Client: How does a minibinder grip an exposed strand edge, where backbone hydrogen bonds must be satisfied among greasy patches and scattered charges? The target is subunit 8B of flowering-plant RNA polymerases II, IV and V.

Target: MVELLFEDIFTVTRLDPDGKKFDKVSRIEARSEQFDMYMQLDVNIELYPIHVGEKFTMVLSPTLNLDGTPDSGYFNPGQKKSLADKYEYVMHGKLYKISEESAGGPNVKVEIYVSFGGLLMMLKGDPSNAANFELDQRLFLLMRKV

Starting binder: METYNIKKSSEELKKKLKASEIFEDEDFPSFLVVPVKVGDKIFIFSFESIEEAESFNFVLKINGKNYRISFGFDEEGEPVLIVEELEQ

In silico complex, binder last:
């Protein structure tokens, strides 16, 4: 049984919030439907175009195996479908920072930072939605448009 | 069989990242990034070094077909990721 680190549907609310625009990469700003998470994510838009108002499903998983076992280079008879089979765009990276933000009140938010080879993600929201993230873990981000 | 030059792919992206300066976080874990296609899917793989990439060997089943993504060298001796469909 695979246990995803996170799964929700996001809506892109803004592109390049810092006003900088690049030919092959955009930073998207998005908000999720179920858990009300805020995200900034760098996307290779040359390969995977994305626009304001689009919706996409995003999952974070430590493995592409549907049974939750670690990924391997061995080919086994009876190889099952990859988790990636359900998605269009996959990035592999490393969670490098977890921080908390209080803003001076009791409403603590968690901020999760992942680098996919320099393409960054910041995911922010209620700590209950981030209980299974660990510093330095490797993980996959998987996306498909809805 | 498709090959993807690790260093050239990474240098192209780094030029854009450097220009943005929004990626000057010294703590992020990798500096090599390689976009590849596997079947009809787009993958962005990353490594902290060529040495890490040398051990990369990844098998996936997508749309009923088996693929291997692995490290190798092209005819000029340059490091590449190789994507090949396995015949099973």
């Amino acid at each position: 049984m695979v246990e995803l680190l996170f799964e929700d549907i996001f809506t892109v609310t803004r592109l390049d919030p810092d006003g900088k625009k690049f030919d092959k990469v955009s930073r998207i700003e998005a908000r999720s439907e179920q858990f009300d998470m805020y995200m900034q994510l760098d996307v290779n838009i040359e390969l995977y175009p994305i626009h304001v108002g689009e919706k996409f499903t995003m999952v974070l998983s430590p493995t592409l195996n549907l049974d939750g076992t670690p990924d391997s280079g061995y080919f086994n008879p009876g190889q099952k479908k990859s988790l990636a089979d359900k998605y269009e765009y996959v990035m592999h990276g490393k969670l490098y920072k977890i921080s908390e933000e209080s803003a001076g009140g009791p409403n603590v938010k968690v901020e999760i930072y992942v680098s996919f080879g320099g393409l960054l993600m910041m995911l922010k929201g209620d700590p209950s939605n981030a209980a299974n993230f660990e510093l330095d873990q490797r993980l996959f981000l998987l996306m498909r448009k809805v | 069989m498709e090959t993807y030059n690790i260093k050239k792919s990474s240098e192209e992206l780094k030029k854009k990242l450097k220009a943005s300066e929004i990626f000057e976080d010294e703590d992020f874990p990798s500096f090599l990034v390689v976009p590849v296609k596997v079947g009809d899917k787009i993958f962005i793989f990353s490594f902290e070094s060529i040495e890490e990439a040398e051990s990369f060997n990844f098998v996936l089943k997508i749309n009923g077909k088996n693929y291997r993504i692995s490290f190798g060298f092209d005819e000029e001796g340059e490091p590449v990721l190789i994507v090949e469909e396995l015949e099973q």

Consultant: Every structure and outcome here is computed, and none is measured. Binder strand 41–44 pairs with target strand 88–92, flanked by helices, loops and other strands. Each round's substitutions are made in the running best binder.

Client: Round one makes F to A at position 23, I to P at 42, S to T at 46 and V to F at 59.

Consultant: The originals touch target R27, Y48, H92 and F75, respectively, among others. Predicted affinity falls. Proline lacks an amide hydrogen, which likely explains a lost backbone bond to target E88, and alanine loses the packing on target R27.

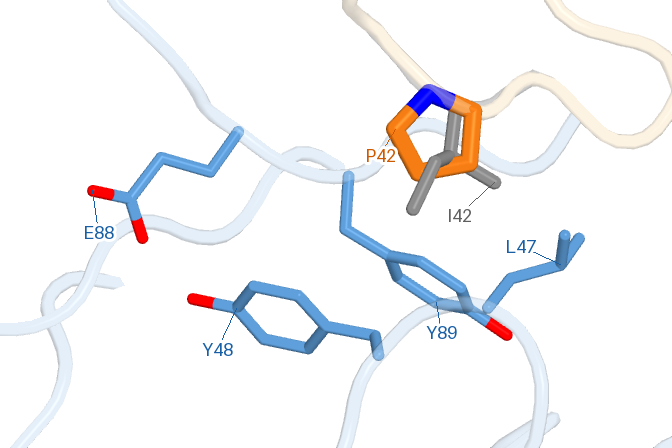
I to P at position 42 beside target Y48 and E88, with the old side chain gray, the new orange and the target blue. These views use one predicted model apiece and draw its polar contacts as dashes; the description keeps to bonds found in a majority of the models.

Client: What about P to A at position 35 and E to R at 52?

Consultant: The proline rests on target L47, and the glutamate pairs with target R138. Predicted affinity falls sharply, and no reliable complex emerges. Repulsion between the arginines is a plausible cause.

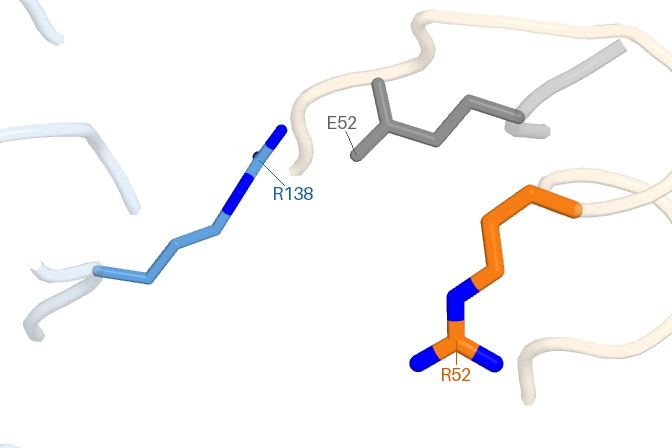
E to R at position 52 near target R138, overlaid on the earlier pose.

Client: And L to F at position 13, I to L at 42, I to S at 44 and I to M at 62?

Consultant: Binder L13 touches target L119, while I42 and I44 share target Y89 and I62 grazes target D85. This variant is far inferior by the score. Positions 42 and 44 both lose that tyrosine, probably loosening the paired strands.

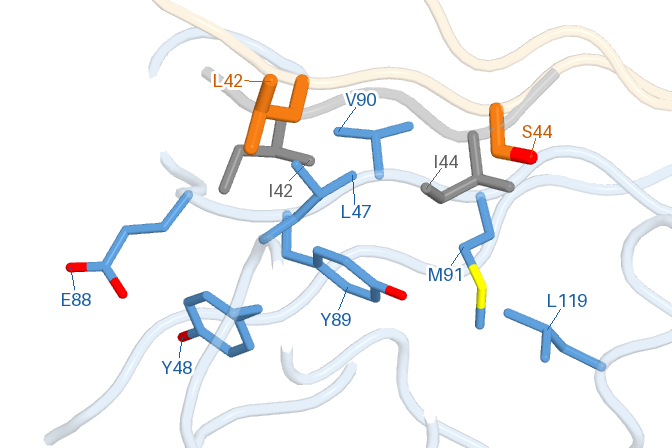
I to L at position 42 and I to S at 44, near target Y89 and M91.

Client: Next come K to R at position 41, E to D at 52, N to D at 57 and N to A at 66.

Consultant: The originals meet target D85, R138, G73 and F75, respectively. The set is predicted to impair binding greatly. Arginine gains a salt bridge, but losing the hold on target G73 and F75 may outweigh it.

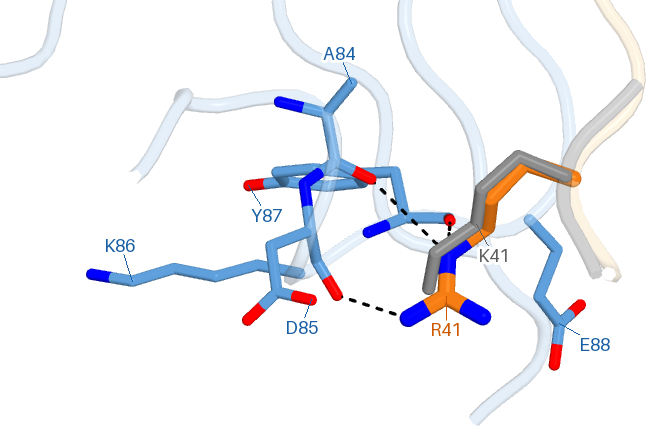
K to R at position 41, with target D85 and Y87.

Client: How do E to G at position 24 and F to E at 31 fare?

Consultant: Neither loop residue steadily touches the target. Predicted affinity rises, making this the running best. The replacements make no steady contact either, so contacts don't explain the gain.

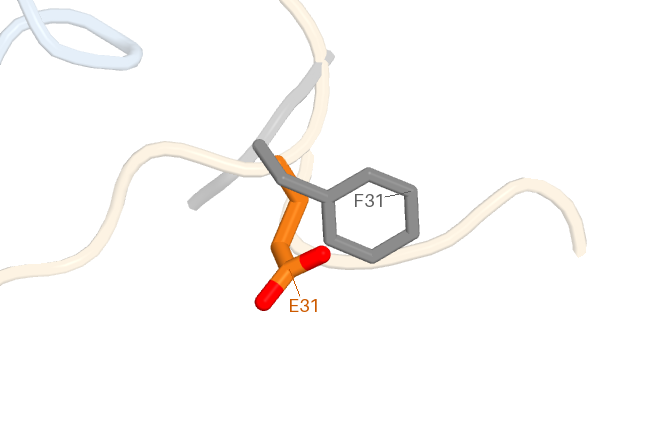
F to E at position 31, with no target residue close enough to draw.

Client: Then E to M at position 21, V to H at 33, V to L at 59 and I to R at 62?

Consultant: These currently contact target K20, G117, the 72–75 loop and A84, respectively. Predicted affinity drops steeply. A salt bridge and a backbone bond disappear and packing thins, any of which could contribute.

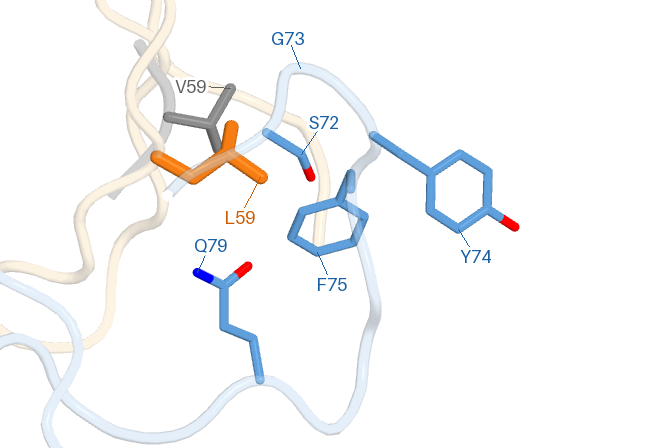
V to L at position 59, beside target Y74 and F75.

Client: What of L to I at position 17 and E to H at 21?

Consultant: Leucine lies against target G118 and L119, and glutamate pairs with target K20. Predicted binding is about level, so neither substitution is kept. Isoleucine preserves the packing, and hydrogen bonds to target R27 and D42 may offset the lost salt bridge.

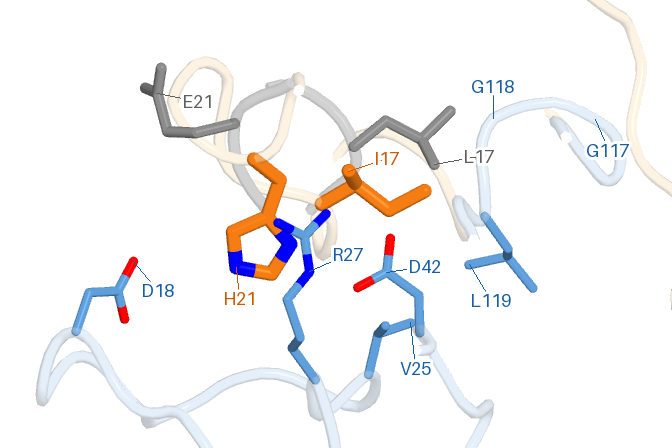
L to I at position 17 and E to H at 21, near target G118, R27 and D42.

Client: And K to T at position 16 with I to V at 62?

Consultant: Lysine touches target F22, and isoleucine target A84. The pair is inferior by the score. Threonine shifts to target K24 and the shorter valine only grazes target D85, suggesting poorer packing.

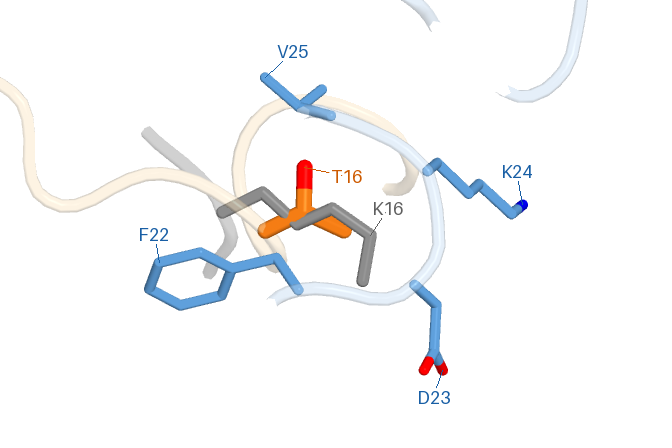
K to T at position 16, with target F22 and K24.

Client: Consider E to D at position 21, I to H at 22, K to R at 61 and R to F at 68.

Consultant: The first three contact target K20, L120 and the 79–82 loop, while binder R68 only skims the surface. Predicted affinity hardly moves, and the running best stands. Positions 22 and 61 retain their packing, perhaps explaining the tolerance.

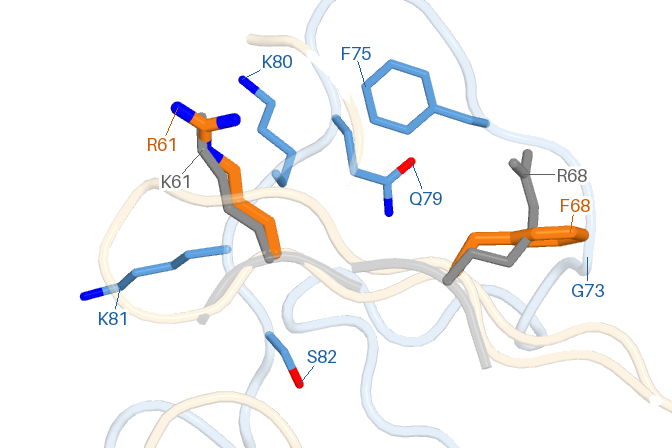
K to R at position 61 and R to F at 68, near target K80 and G73.

Client: Next are F to Y at position 23, E to F at 48, I to V at 62 and N to D at 63.

Consultant: The originals meet the target's M122 patch, K94, A84 and D85, respectively. Predicted binding is much impaired. Tyrosine stays on the patch, but the other three lose those partners, a likely cost.

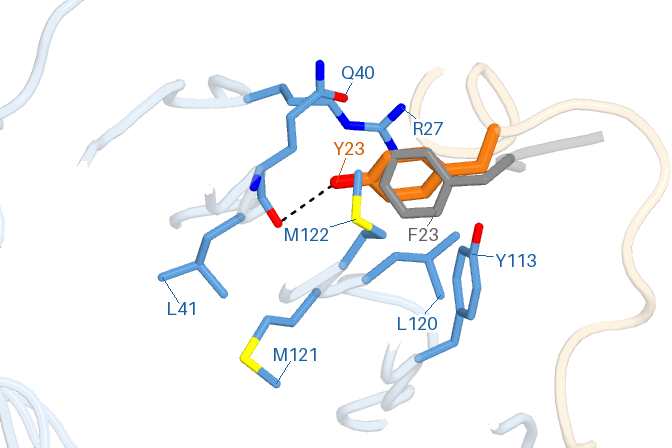
F to Y at position 23, among target R27, Q40 and M122.

Client: What about F to H at position 28, V to K at 33, K to R at 41 and F to S at 58?

Consultant: Their partners include target Y96, G117, D85 and F140, respectively. Predicted affinity falls heavily. Serine hydrogen-bonds to target D71 but gives up target L64 and F140, so new polar contacts may not repay lost hydrophobic burial.

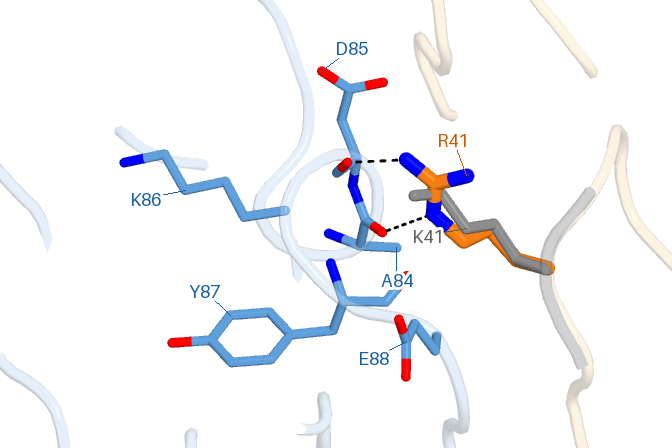
K to R at position 41, beside target D85 and E88.

Client: And K to R at position 16, A to E at 19, V to P at 33 and K to P at 61?

Consultant: The first two touch target F22, the others target G117 and the 79–82 loop. The set is predicted to improve binding and becomes the running best. Arginine forms salt bridges with target D16 and D18, position 19 gains a backbone hydrogen bond with target K20, and both prolines retain packing. Charge pairing and stiffening may help, though no substitution is isolated.

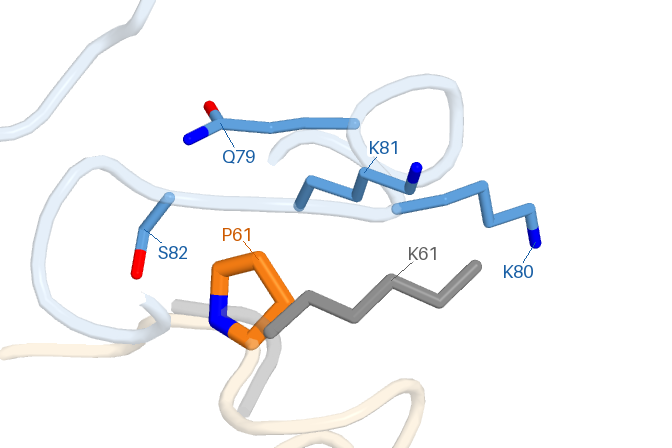
K to P at position 61, against target Q79 through S82.

Client: Then K to N at position 15 and F to Y at 43?

Consultant: Lysine brushes target F22, and phenylalanine sits against target L64 and V90. By the score, this is far inferior. Asparagine packs against target F22, but tyrosine loses target L64; its hydroxyl may suit that greasy spot poorly.

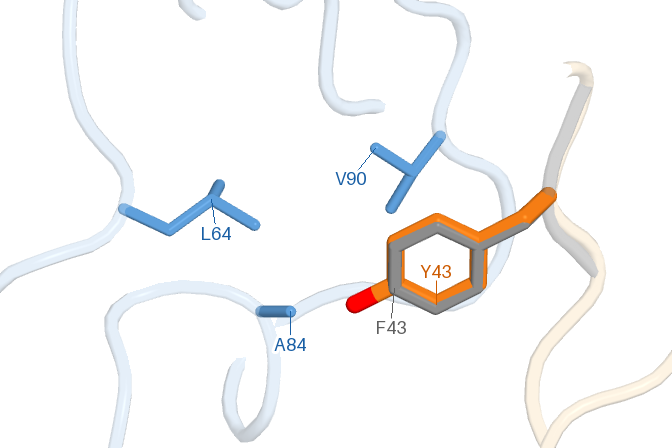
F to Y at position 43, with target L64 and V90.

Client: What about R to V at position 16, again with F to Y at 43?

Consultant: Arginine holds the two target aspartates, and phenylalanine the same greasy spot. Predicted affinity plunges, with no dependable binding arrangement. Valine cannot form salt bridges, and tyrosine is again suspect, though never tried alone.

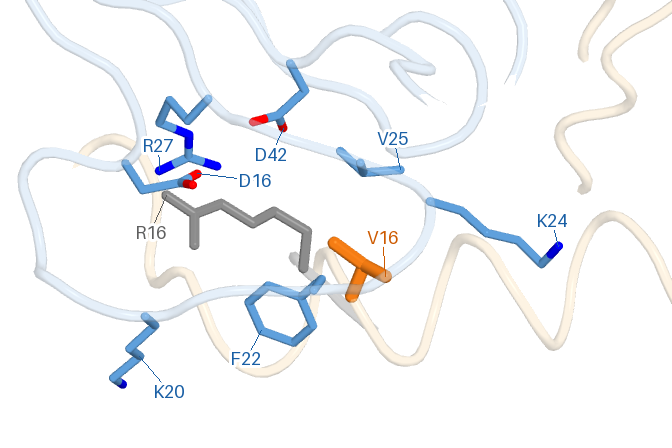
R to V at position 16 near target D16 and F22, overlaid on the earlier pose.

Client: How about P to R at position 35 and F to M at 58?

Consultant: Proline touches target L47, and phenylalanine target L64, D71 and F140. The pair is predicted to impair binding severely. Methionine misses target F140 and binder I42 loses a backbone bond, suggesting the disturbance reaches the paired strands.

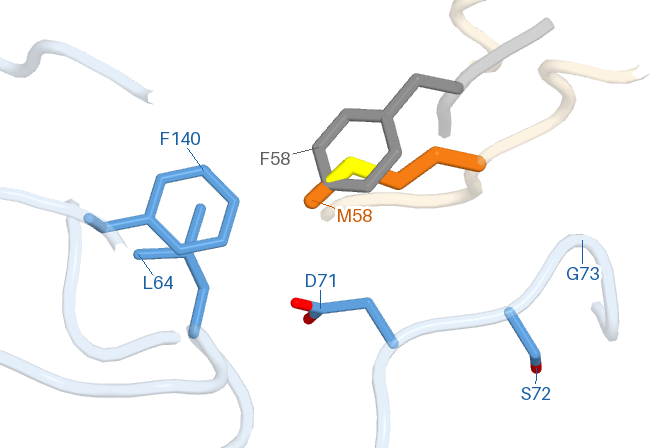
F to M at position 58, among target L64, D71 and F140.

Client: Next come F to K at position 43, I to V at 44, E to M at 48 and N to L at 66.

Consultant: Their partners include target V90, M91, K94 and F75, respectively. The variant is far inferior by the score and cannot be placed confidently. Burying a lysine while removing a salt bridge is probably costly.

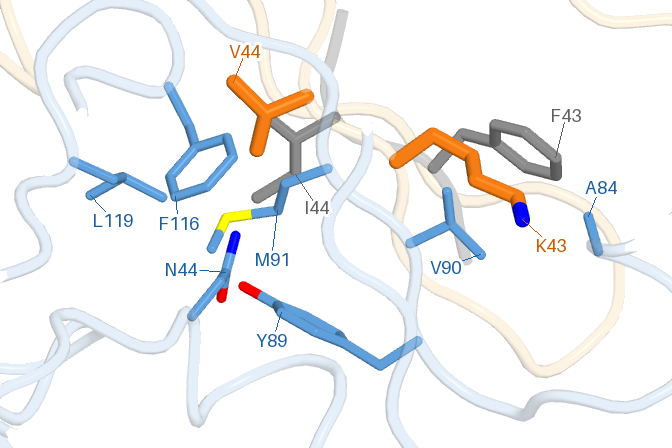
F to K at position 43 and I to V at 44, near target V90 and M91.

Client: And L to A at position 17 with E to P at 26?

Consultant: Leucine touches target G118, while glutamate has no steady partner. Predicted affinity is essentially unchanged, and neither is carried forward. Alanine keeps the contact, suggesting bulk is unnecessary there.

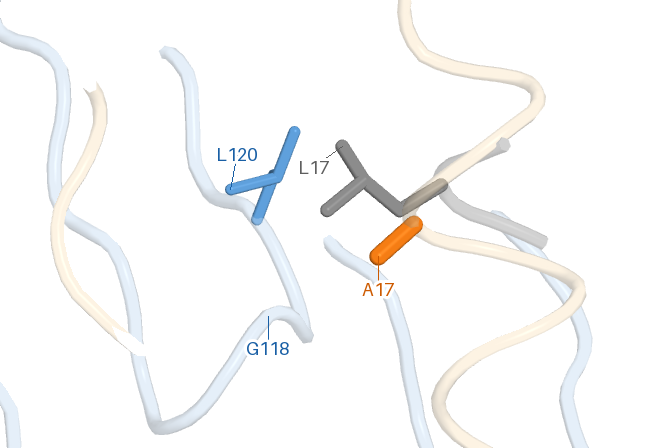
L to A at position 17, beside target G118 and L120.

Client: What of L to Y at position 17, F to L at 28, K to L at 41 and E to Q at 48?

Consultant: These meet target G118, Y96, D85 and K94, respectively. There is a large fall in predicted affinity. Position 41 loses its hydrogen bonds to target backbone and position 48 its salt bridge, which may account for it.

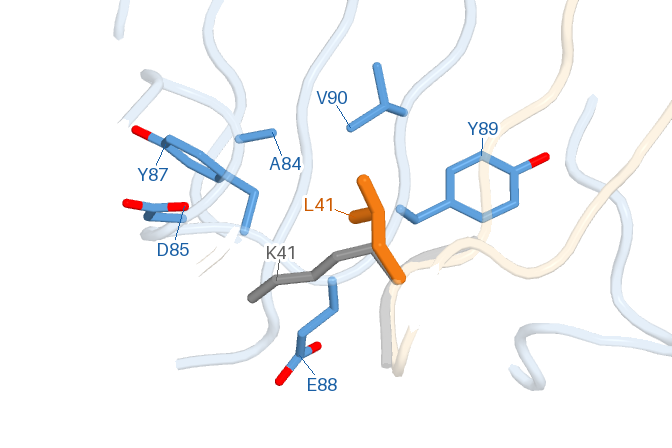
K to L at position 41, with target D85, Y87 and V90.

Client: And R to L at position 16, F to P at 43, F to L at 58 and P to L at 61?

Consultant: Arginine pairs with the target aspartates, both phenylalanines touch target L64, and proline lines the target's 79–82 loop. Predicted binding is far weaker, leaving no trustworthy complex. Proline within the pairing strand could distort it, compounding the loss of charge and aromatic rings.

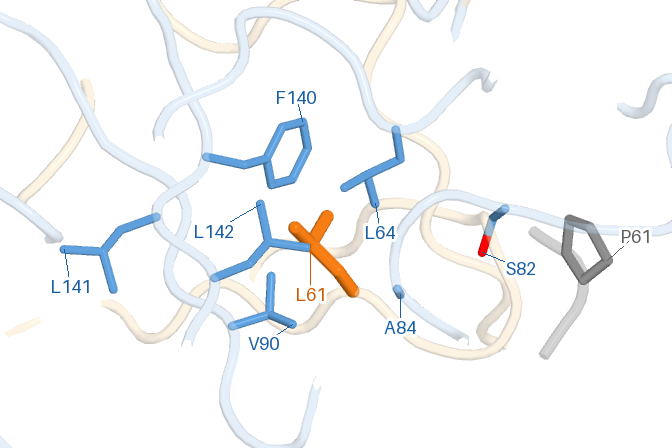
P to L at position 61 near target S82 and A84, overlaid on the earlier pose.

Client: Which design is best overall?

Consultant: The round twelve design, superior to the start by the score. It carries G24 and E31 from round five, plus R16, E19, P33 and P61.

Its sequence: METYNIKKSSEELKKRLKESEIFGDEDFPSELPVPVKVGDKIFIFSFESIEEAESFNFVLPINGKNYRISFGFDEEGEPVLIVEELEQ

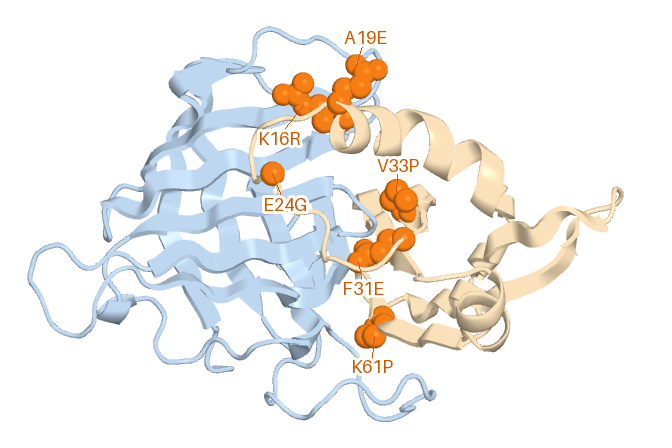
The final complex, with the target pale blue, the binder pale orange and side chains that differ from the start as orange spheres.

Client: So what does this target want?

Consultant: Substitutions come in groups, so individual roles are inferred. The predictions favor a hydrophobic pairing strand, binder I42, F43 and I44, with aromatic F58 against target L64 and F140, and binder F23 and F28 around target L120.

Around that core, they favor binder K41 bonding to target backbone, R16 facing target D16 and D18, and acidic residues at positions 48 and 52 facing target K94 and R138. Proline fits at 33 and 61. They disfavor proline or polar side chains at 42–44, losing the ring at 58, and neutralizing or reversing the paired charges.